A helical glutamate stood out in the binding site on this STAS domain-containing protein from Paenibacillaceae: the heavy chain of the starting antibody Fv both hydrogen-bonded to it and packed around it. The heavy chain also covered a largely nonpolar helix face, while the light chain held the end of that helix and the loop beyond.

Target sequence: MSQHPYTIEVDQVIKTVHMAVNGVFSQEEYDSFVKDYIAKTSSIQASNFTLRVDCTQMALLGPGEVEKLKGSFARYKETGFAKIIFVISLQQTIIKMQLGRVAREAGLNNVDIVVQ

Starting antibody: VH: EVQLVQSGAEVKKPGASVKVSCKASGYTSTNLSIHWVRQAPGQGLEWIGGIIVYFGFEYYRRKFQGRVTMTADTSTSTVYMELSSLRSEDTAVYYCARMPLFPSAGGFGFHYWGQGTLVTVSS VL: DVQVTQSPSSLSASVGDRVTITCRSSQSVDDENILNTVSWYLHKPGKAPQLLIYDESNRESGVPDRFSGSGSGTDFTLTISSLQPEDFATYYCLQRYALSYTFGQGTKVEIK

A model of the two together, with the target as the first chain:
């Protein structure tokens, strides 16, 4: 479960950036995540792409993790994706509320939170 | 207002290295990069590489890989370019320039340039 | 590796002339999913380059209306509608293709 904290894969065929966020990041894992995100999204025409974030293995966030989430959402906004989809499980009611609030605070538009 | 101020002219012998600095006045955001461009006498502009300042993520033109290193010191808002194994054909004016990483940050172009640093490589 | 060719390499013109400079990329944008943008610069000896046009057609703040850019795919154009004395300089296009940046070889505009 915590063996790999995230994945980021660009699918040019269906024009989707597939992201998975697993558990909670250490500082080193967060830095790696941001570096990889920038490397993969700086080469694409992001306005043609959907960002799909699988949050189903994401741990409950404390205040420090919420601040990192705000930073990431600001970056998603600046990247300019056509659409952003957060995928959660039915049981993740608190995470759904955290994602919704932070998306609103970051001014993210075209966001859907979907249950898998 | 954003200004990029570069270090002064350098004279080097072949085989040496040179390190040129580029200091940004004001705040450096996480969503921009500093690039280096040179112009040799009688030649056009040539892109060398860039660095994403906040994360120290560098990318170089293939021609320069192995000879160029870019670093950033966020505490002083300064970026450095070091070019090693200098040859006479490396004689040029070296410019730093700033570009946003993403389109919503101001459009893709070198909106801000340093004043240039002359590097002369001679025996 | 993307190569970028400007035409012409040089030209002579008079004040008031319409000047057109073209920039052609060796790599067609075959994949709309890869970031590809063109910008144009003016460069005079002893001064830093100056951005004129970004994202193919957007004029940088402070750049006079006589400068315009157009084009898509592999072919891009900078137009100066009425050349002024301060416009005698060398002009460069820059193509960004993903994280690769390539300048054209330049077009020197000289007074006739």
């Amino acid at each position: 479960m915590s063996q790999h904290p995230y994945t980021i894969e660009v699918d040019q065929v269906i024009k989707t950036v597939h992201m998975a966020v697993n558990g909670v990041f250490s500082q080193e894992e967060y830095d790696s995540f941001v570096k990889d995100y920038i490397a993969k999204t700086s080469s694409i025409q992001a306005s043609n792409f959907t960002l799909r974030v699988d949050c189903t293995q994401m741990a409950l966030l404390g205040p420090g993790e919420v601040e990192k989430l705000k930073g990431s959402f600001a970056r998603y906004k600046e990247t300019g994706f056509a659409k952003i989809i957060f995928v959660i499980s039915l049981q993740q009611t608190i995470i759904k509320m955290q994602l919704g609030r932070v998306a609103r605070e970051a001014g993210l538009n075209n966001v859907d939170i979907v249950v898998q | 207002e954003v200004q990029l101020v570069q270090s002064g002219a350098e004279v080097k012998k072949p085989g040496a290295s040179v390190k040129v600095s580029c200091k940004a006045s004001g705040y450096t955001s996480t969503n921009l990069s500093i690039h280096w461009v040179r112009q040799a006498p009688g030649q056009g502009l040539e892109w060398i590489g860039g660095i994403i300042v906040y994360f120290g993520f560098e990318y170089y033109r293939r021609k320069f890989q192995g000879r160029v290193t870019m670093t950033a010191d966020t505490s002083t808002s300064t970026v450095y370019m070091e070019l090693s194994s200098l040859r006479s054909e490396d004689t040029a004016v070296y410019y730093c320039a700033r570009m946003p990483l993403f389109p919503s940050a101001g459009g893709f172009g070198f909106h801000y340039w340093g004043q240039g640093t002359l590097v002369t490589v001679s025996s | 590796d993307v190569q970028v060719t400007q035409s012409p390499s040089s030209l002579s013109a008079s004040v008031g002339d319409r000047v057109t400079i073209t920039c052609r990329s060796s790599q067609s944008v075959d994949d709309e999913n890869i970031l590809n943008t063109v910008s144009w610069y003016l460069h005079k000896p002893g001064k830093a380059p100056q951005l004129l046009i970004y994202d193919e057609s957007n004029r940088e703040s402070g750049v006079p209306d006589r400068f315009s850019g157009s084009g898509s795919g592999t072919d891009f154009t900078l137009t100066i509608s009425s050349l002024q004395p301060e416009d005698f300089a060398t002009y460069y296009c820059l193509q960004r293709y993903a994280l690769s940046y390539t300048f054209g070889q330049g077009t020197k505009v000289e007074i006739k």

Numbering runs sequentially along each chain. Antibody residues are marked heavy or light, and all others, such as that glutamate, E78, belong to the target. Every structure and every shift in binding was a computational prediction, with no measurement to confirm it. Each mutant was built from and compared with the template, the best design up to that point.

## Mutant 1: light A98G

Light A98G ranked better and became the template. The alanine, in CDR-L3, had rested against target S43, whereas glycine only grazed S42 and S43. Packing of light N33 against K15 and of light L35 against I44 also disappeared. These losses did not explain the gain, although glycine's flexible backbone may have let the loop settle with less strain.

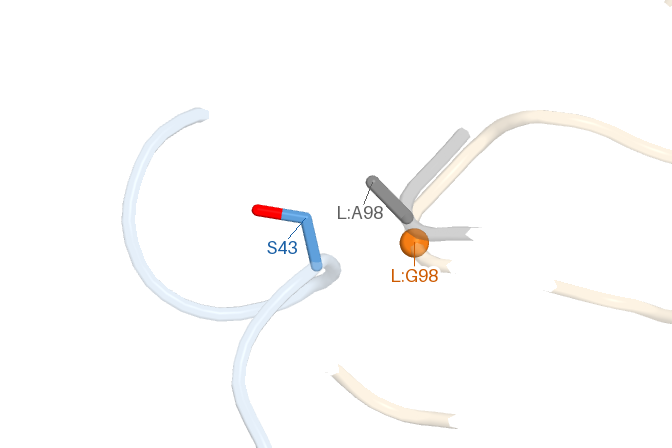
Light A98G beside target S43, with the old side chain in gray, the new one in orange and the target in blue. Throughout, dashed lines are the polar contacts of just the one model drawn; only those that persist from model to model count as bonds in the text.

## Mutant 2: light L35R

Predicted binding was weaker with light L35R, and the template was kept. This CDR-L1 position retained its main-chain hydrogen bond with target S43, and arginine added bonds to the backbone of S42 and I44. The new bonds may not have repaid the cost of drawing a charged, flexible side chain out of water.

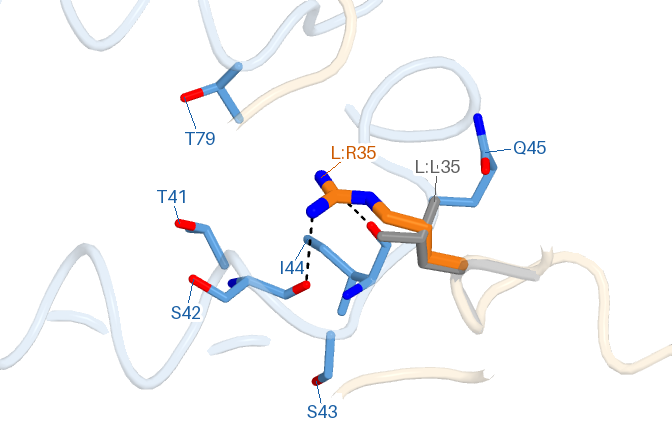
Light L35R with target T41, S42, S43, I44, Q45 and T79.

## Mutant 3: heavy N31Y

Heavy N31Y ranked worse and was dropped. Asparagine in CDR-H1 had formed a hydrogen bond to target E78, and tyrosine replaced it with packing against R75 and E78. The carboxylate was probably better served by a compact hydrogen-bond donor than by a ring.

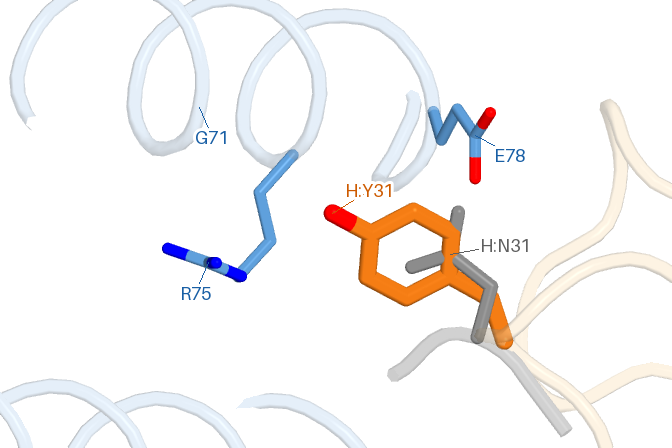
Heavy N31Y near target G71, R75 and E78.

## Mutant 4: heavy F57L and F102Y

Together, heavy F57L and F102Y left predicted binding about the same, so the template stood. In CDR-H2, leucine kept the contact with target A39 and also reached K35. In CDR-H3, tyrosine stayed against E78 and T79, adding packing and a hydrogen bond to T41. Light L35 also regained I44. Either both changes were nearly neutral or their effects cancelled.

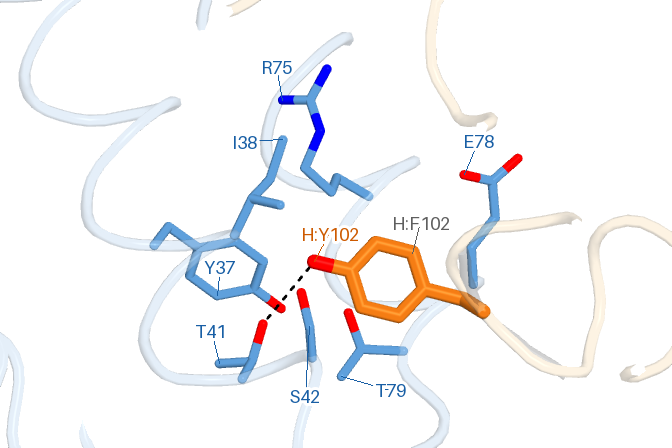
Heavy F102Y among target Y37, I38, T41, S42, R75, E78 and T79.

## Mutant 5: light I34D

The light I34D mutant was expected to be a far weaker binder and was discarded. The isoleucine had only brushed target S43, I44 and Q45, yet with aspartate the antibody could not be placed reliably on the target. Isoleucine may have supported the shape of CDR-L1, or a negative charge may have been poorly tolerated so near the target's backbone.

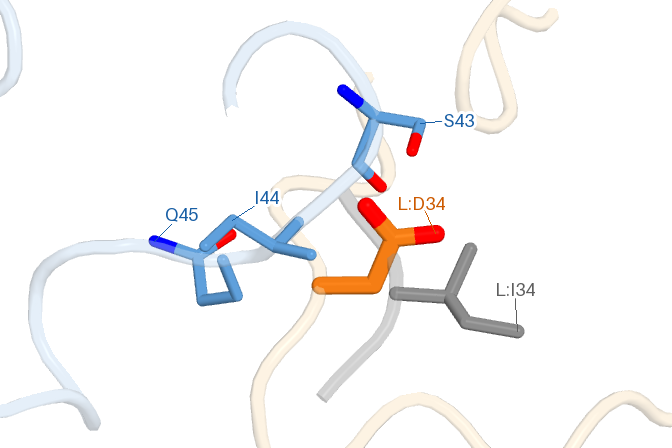
Light I34D, laid onto the earlier design's pose, beside target S43, I44 and Q45.

## Mutant 6: heavy F102Y and S104E

With heavy F102Y and S104E, the modelled interaction got weaker, and neither change was kept. Tyrosine again added a hydrogen bond to target T41. The new CDR-H3 glutamate lay against E78, as serine had, and gained a main-chain hydrogen bond with it. Elsewhere, heavy F55 reached K35 and heavy A105 reached E78. Repulsion between the two glutamates was a plausible cause of the decline, but neither change was tested alone.

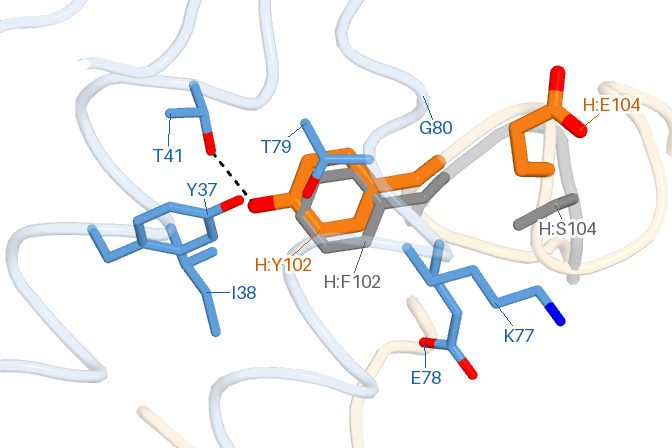
Heavy F102Y and S104E with target Y37, I38, T41, K77, E78, T79 and G80.

## Mutant 7: light E32D

Light E32D ranked worse, leaving the template unchanged. Both acids formed a salt bridge from CDR-L1 to target K15 and a backbone hydrogen bond to N48, and the mutant added a contact between heavy F55 and K35. The contacts therefore gave no clear reason. Aspartate, shorter by one methylene, perhaps reached the lysine with poorer geometry.

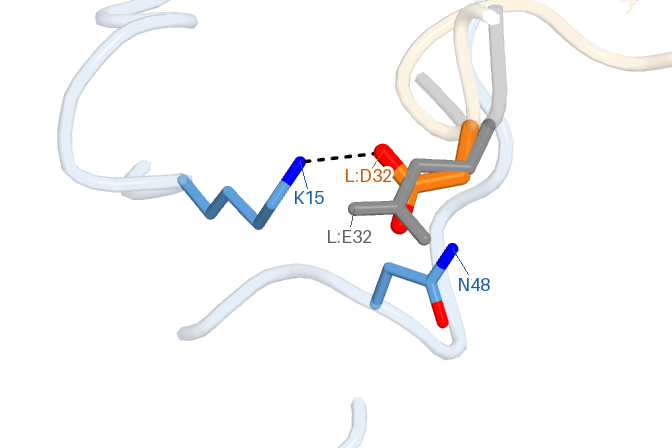
Light E32D with target K15 and N48.

## Mutant 8: heavy F57L and S104R

Pairing heavy F57L with S104R made predicted binding stronger, and both changes entered the template. Where phenylalanine had touched target A39, leucine met K35, I38 and A39. Arginine extended serine's packing on E78 to G80 and made a main-chain hydrogen bond with E78. Heavy A105 gained contact with E78, and light L35 with I44.

That main-chain bond and the heavy A105 contact had also appeared in mutant 6, so they did not ensure a gain. A positive charge beside E78 may have helped where a negative one did not, but the credit belonged to the pair, since neither change was isolated.

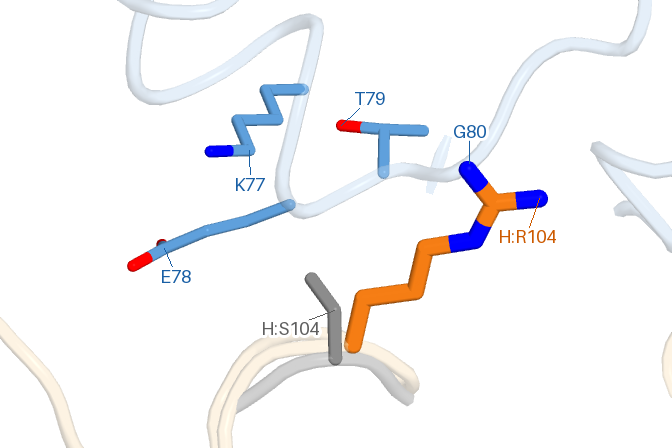
Heavy S104R beside target K77, E78, T79 and G80.

## Mutant 9: light N33S and G98F

The combination of light N33S and G98F ranked far worse and was set aside. No dependable model of the complex emerged. In the template, light N33 had hydrogen-bonded to target K15 and the backbones of Q12 and Q45 while lying against Q12 and F49. Serine may have been too short to fill that role. Equally, phenylalanine may have crowded S42 and S43 at a position where glycine had outranked even alanine.

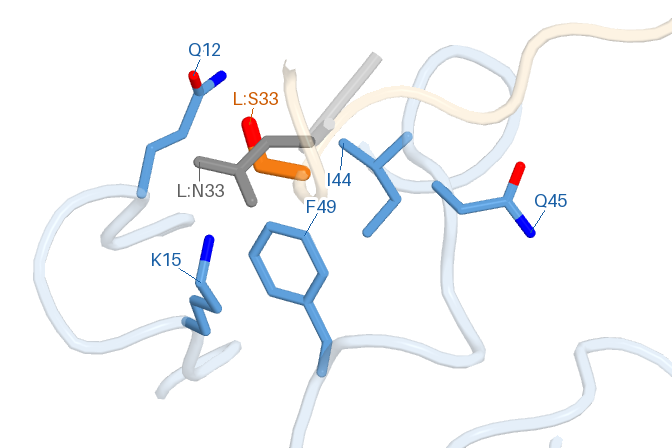
Light N33S, laid onto the earlier design's pose, with target Q12, K15, I44, Q45 and F49.

## Mutant 10: heavy F55W

The modelled interaction got stronger with heavy F55W, which was carried forward. Phenylalanine in CDR-H2 had covered target V34 and I38. Tryptophan kept both and reached D31, one turn along the helix. The larger ring probably helped by shielding more of this helix face from water.

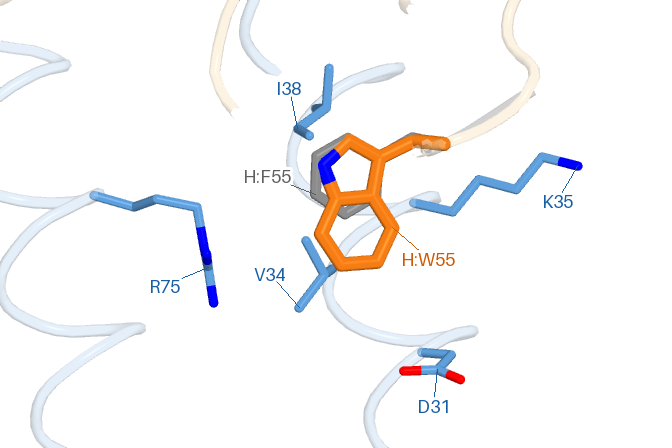
Heavy F55W with target D31, V34, K35, I38 and R75.

## Mutant 11: heavy M99G and light L35P

Heavy M99G with light L35P gave far weaker predicted binding, and the template was retained. The bound arrangement became uncertain. Light L35 had packed against target I44 and Q45 and shared a main-chain hydrogen bond with S43. Proline, which lacks an amide hydrogen and constrains the backbone, could have disrupted that pairing. Heavy M99 had made no consistent target contact, but glycine there could have loosened CDR-H3. The two effects could not be separated.

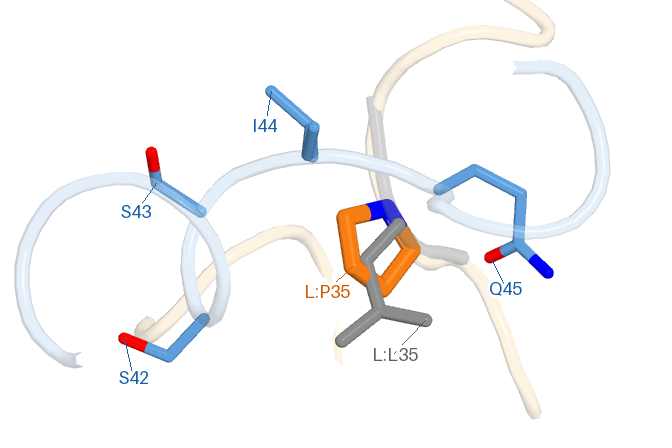
Light L35P beside target S42, S43, I44 and Q45.

## Mutant 12: heavy W55V

Heavy W55V was expected to be a weaker binder, so tryptophan stayed. Valine gave up target D31, V34 and I38 and touched K35 instead, while heavy L57 also lost I38. Together with mutant 10, this suggested that the position needed a broad ring and that hydrophobicity alone was insufficient.

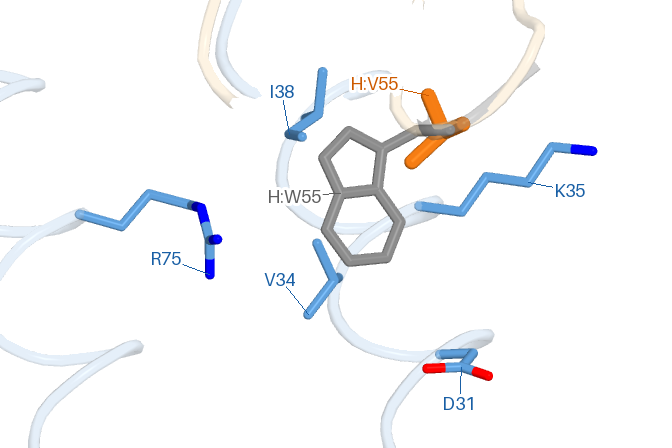
Heavy W55V with target D31, V34, K35, I38 and R75.

## Mutant 13: light L35R

On the updated template, light L35R ranked far worse and was rejected. Arginine preserved the main-chain bond with target S43 and the packing against Q45, but lost I44 and made none of the extra hydrogen bonds seen in mutant 2. Leucine was more fully packed in this template, which may explain why the same change cost more.

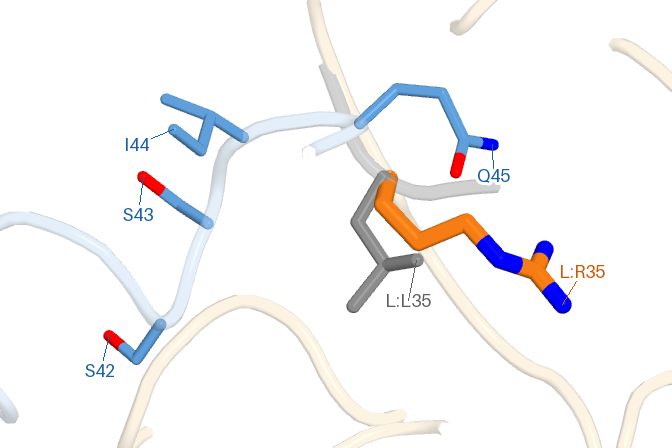
Light L35R beside target S42, S43, I44 and Q45.

## Mutant 14: heavy L101I

Predicted binding was essentially unchanged by heavy L101I, and the template kept its leucine. That CDR-H3 residue had sat against target I38, whereas isoleucine only skimmed I38 and S42. Neighbouring heavy F102 picked up contact with I38, possibly making up the difference.

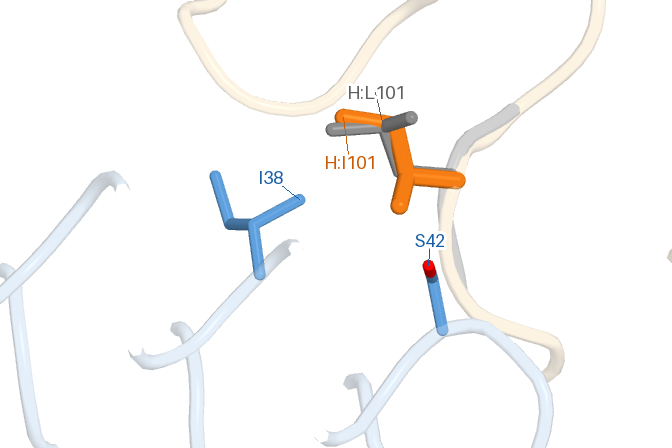
Heavy L101I near target I38 and S42.

## The final design and the target's preferences

The best design was mutant 10, which carried light A98G and heavy F55W, F57L and S104R. It ranked far better than the starting antibody, and its interface was predicted with confidence.

Final antibody: VH: EVQLVQSGAEVKKPGASVKVSCKASGYTSTNLSIHWVRQAPGQGLEWIGGIIVYWGLEYYRRKFQGRVTMTADTSTSTVYMELSSLRSEDTAVYYCARMPLFPRAGGFGFHYWGQGTLVTVSS VL: DVQVTQSPSSLSASVGDRVTITCRSSQSVDDENILNTVSWYLHKPGKAPQLLIYDESNRESGVPDRFSGSGSGTDFTLTISSLQPEDFATYYCLQRYGLSYTFGQGTKVEIK

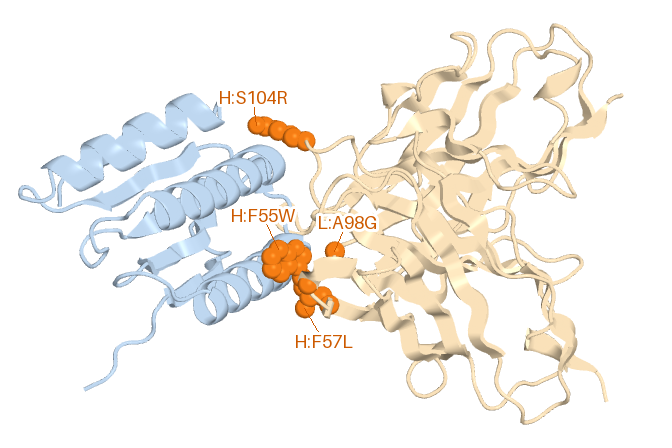
The final complex, with the target in pale blue, the antibody in pale orange and the side chains that differ from the start as orange spheres.

On the target helix bearing V34 and I38, the predictions favored a broad aromatic ring at heavy 55, accompanied by leucine at heavy 57 and leucine or isoleucine at heavy 101. Around target E78, they favored a compact hydrogen-bond donor at heavy 31, with an aromatic ring retained at heavy 102. Arginine appeared preferable to glutamate at heavy 104, although that evidence came only from paired changes.

In the light chain, the predictions favored preserving CDR-L1: glutamate at 32 for target K15, asparagine at 33 for its hydrogen bonds, and nonpolar side chains at 34 and 35 along target S43 to Q45. Glycine suited light 98, between light R96 and L99, which held target S42. The changes to avoid were a charge at light 34 or 35, a shorter acid at light 32, tyrosine at heavy 31 and a small side chain at heavy 55. Proline at light 35 and bulk at light 98 were also suspect, though neither was tested alone.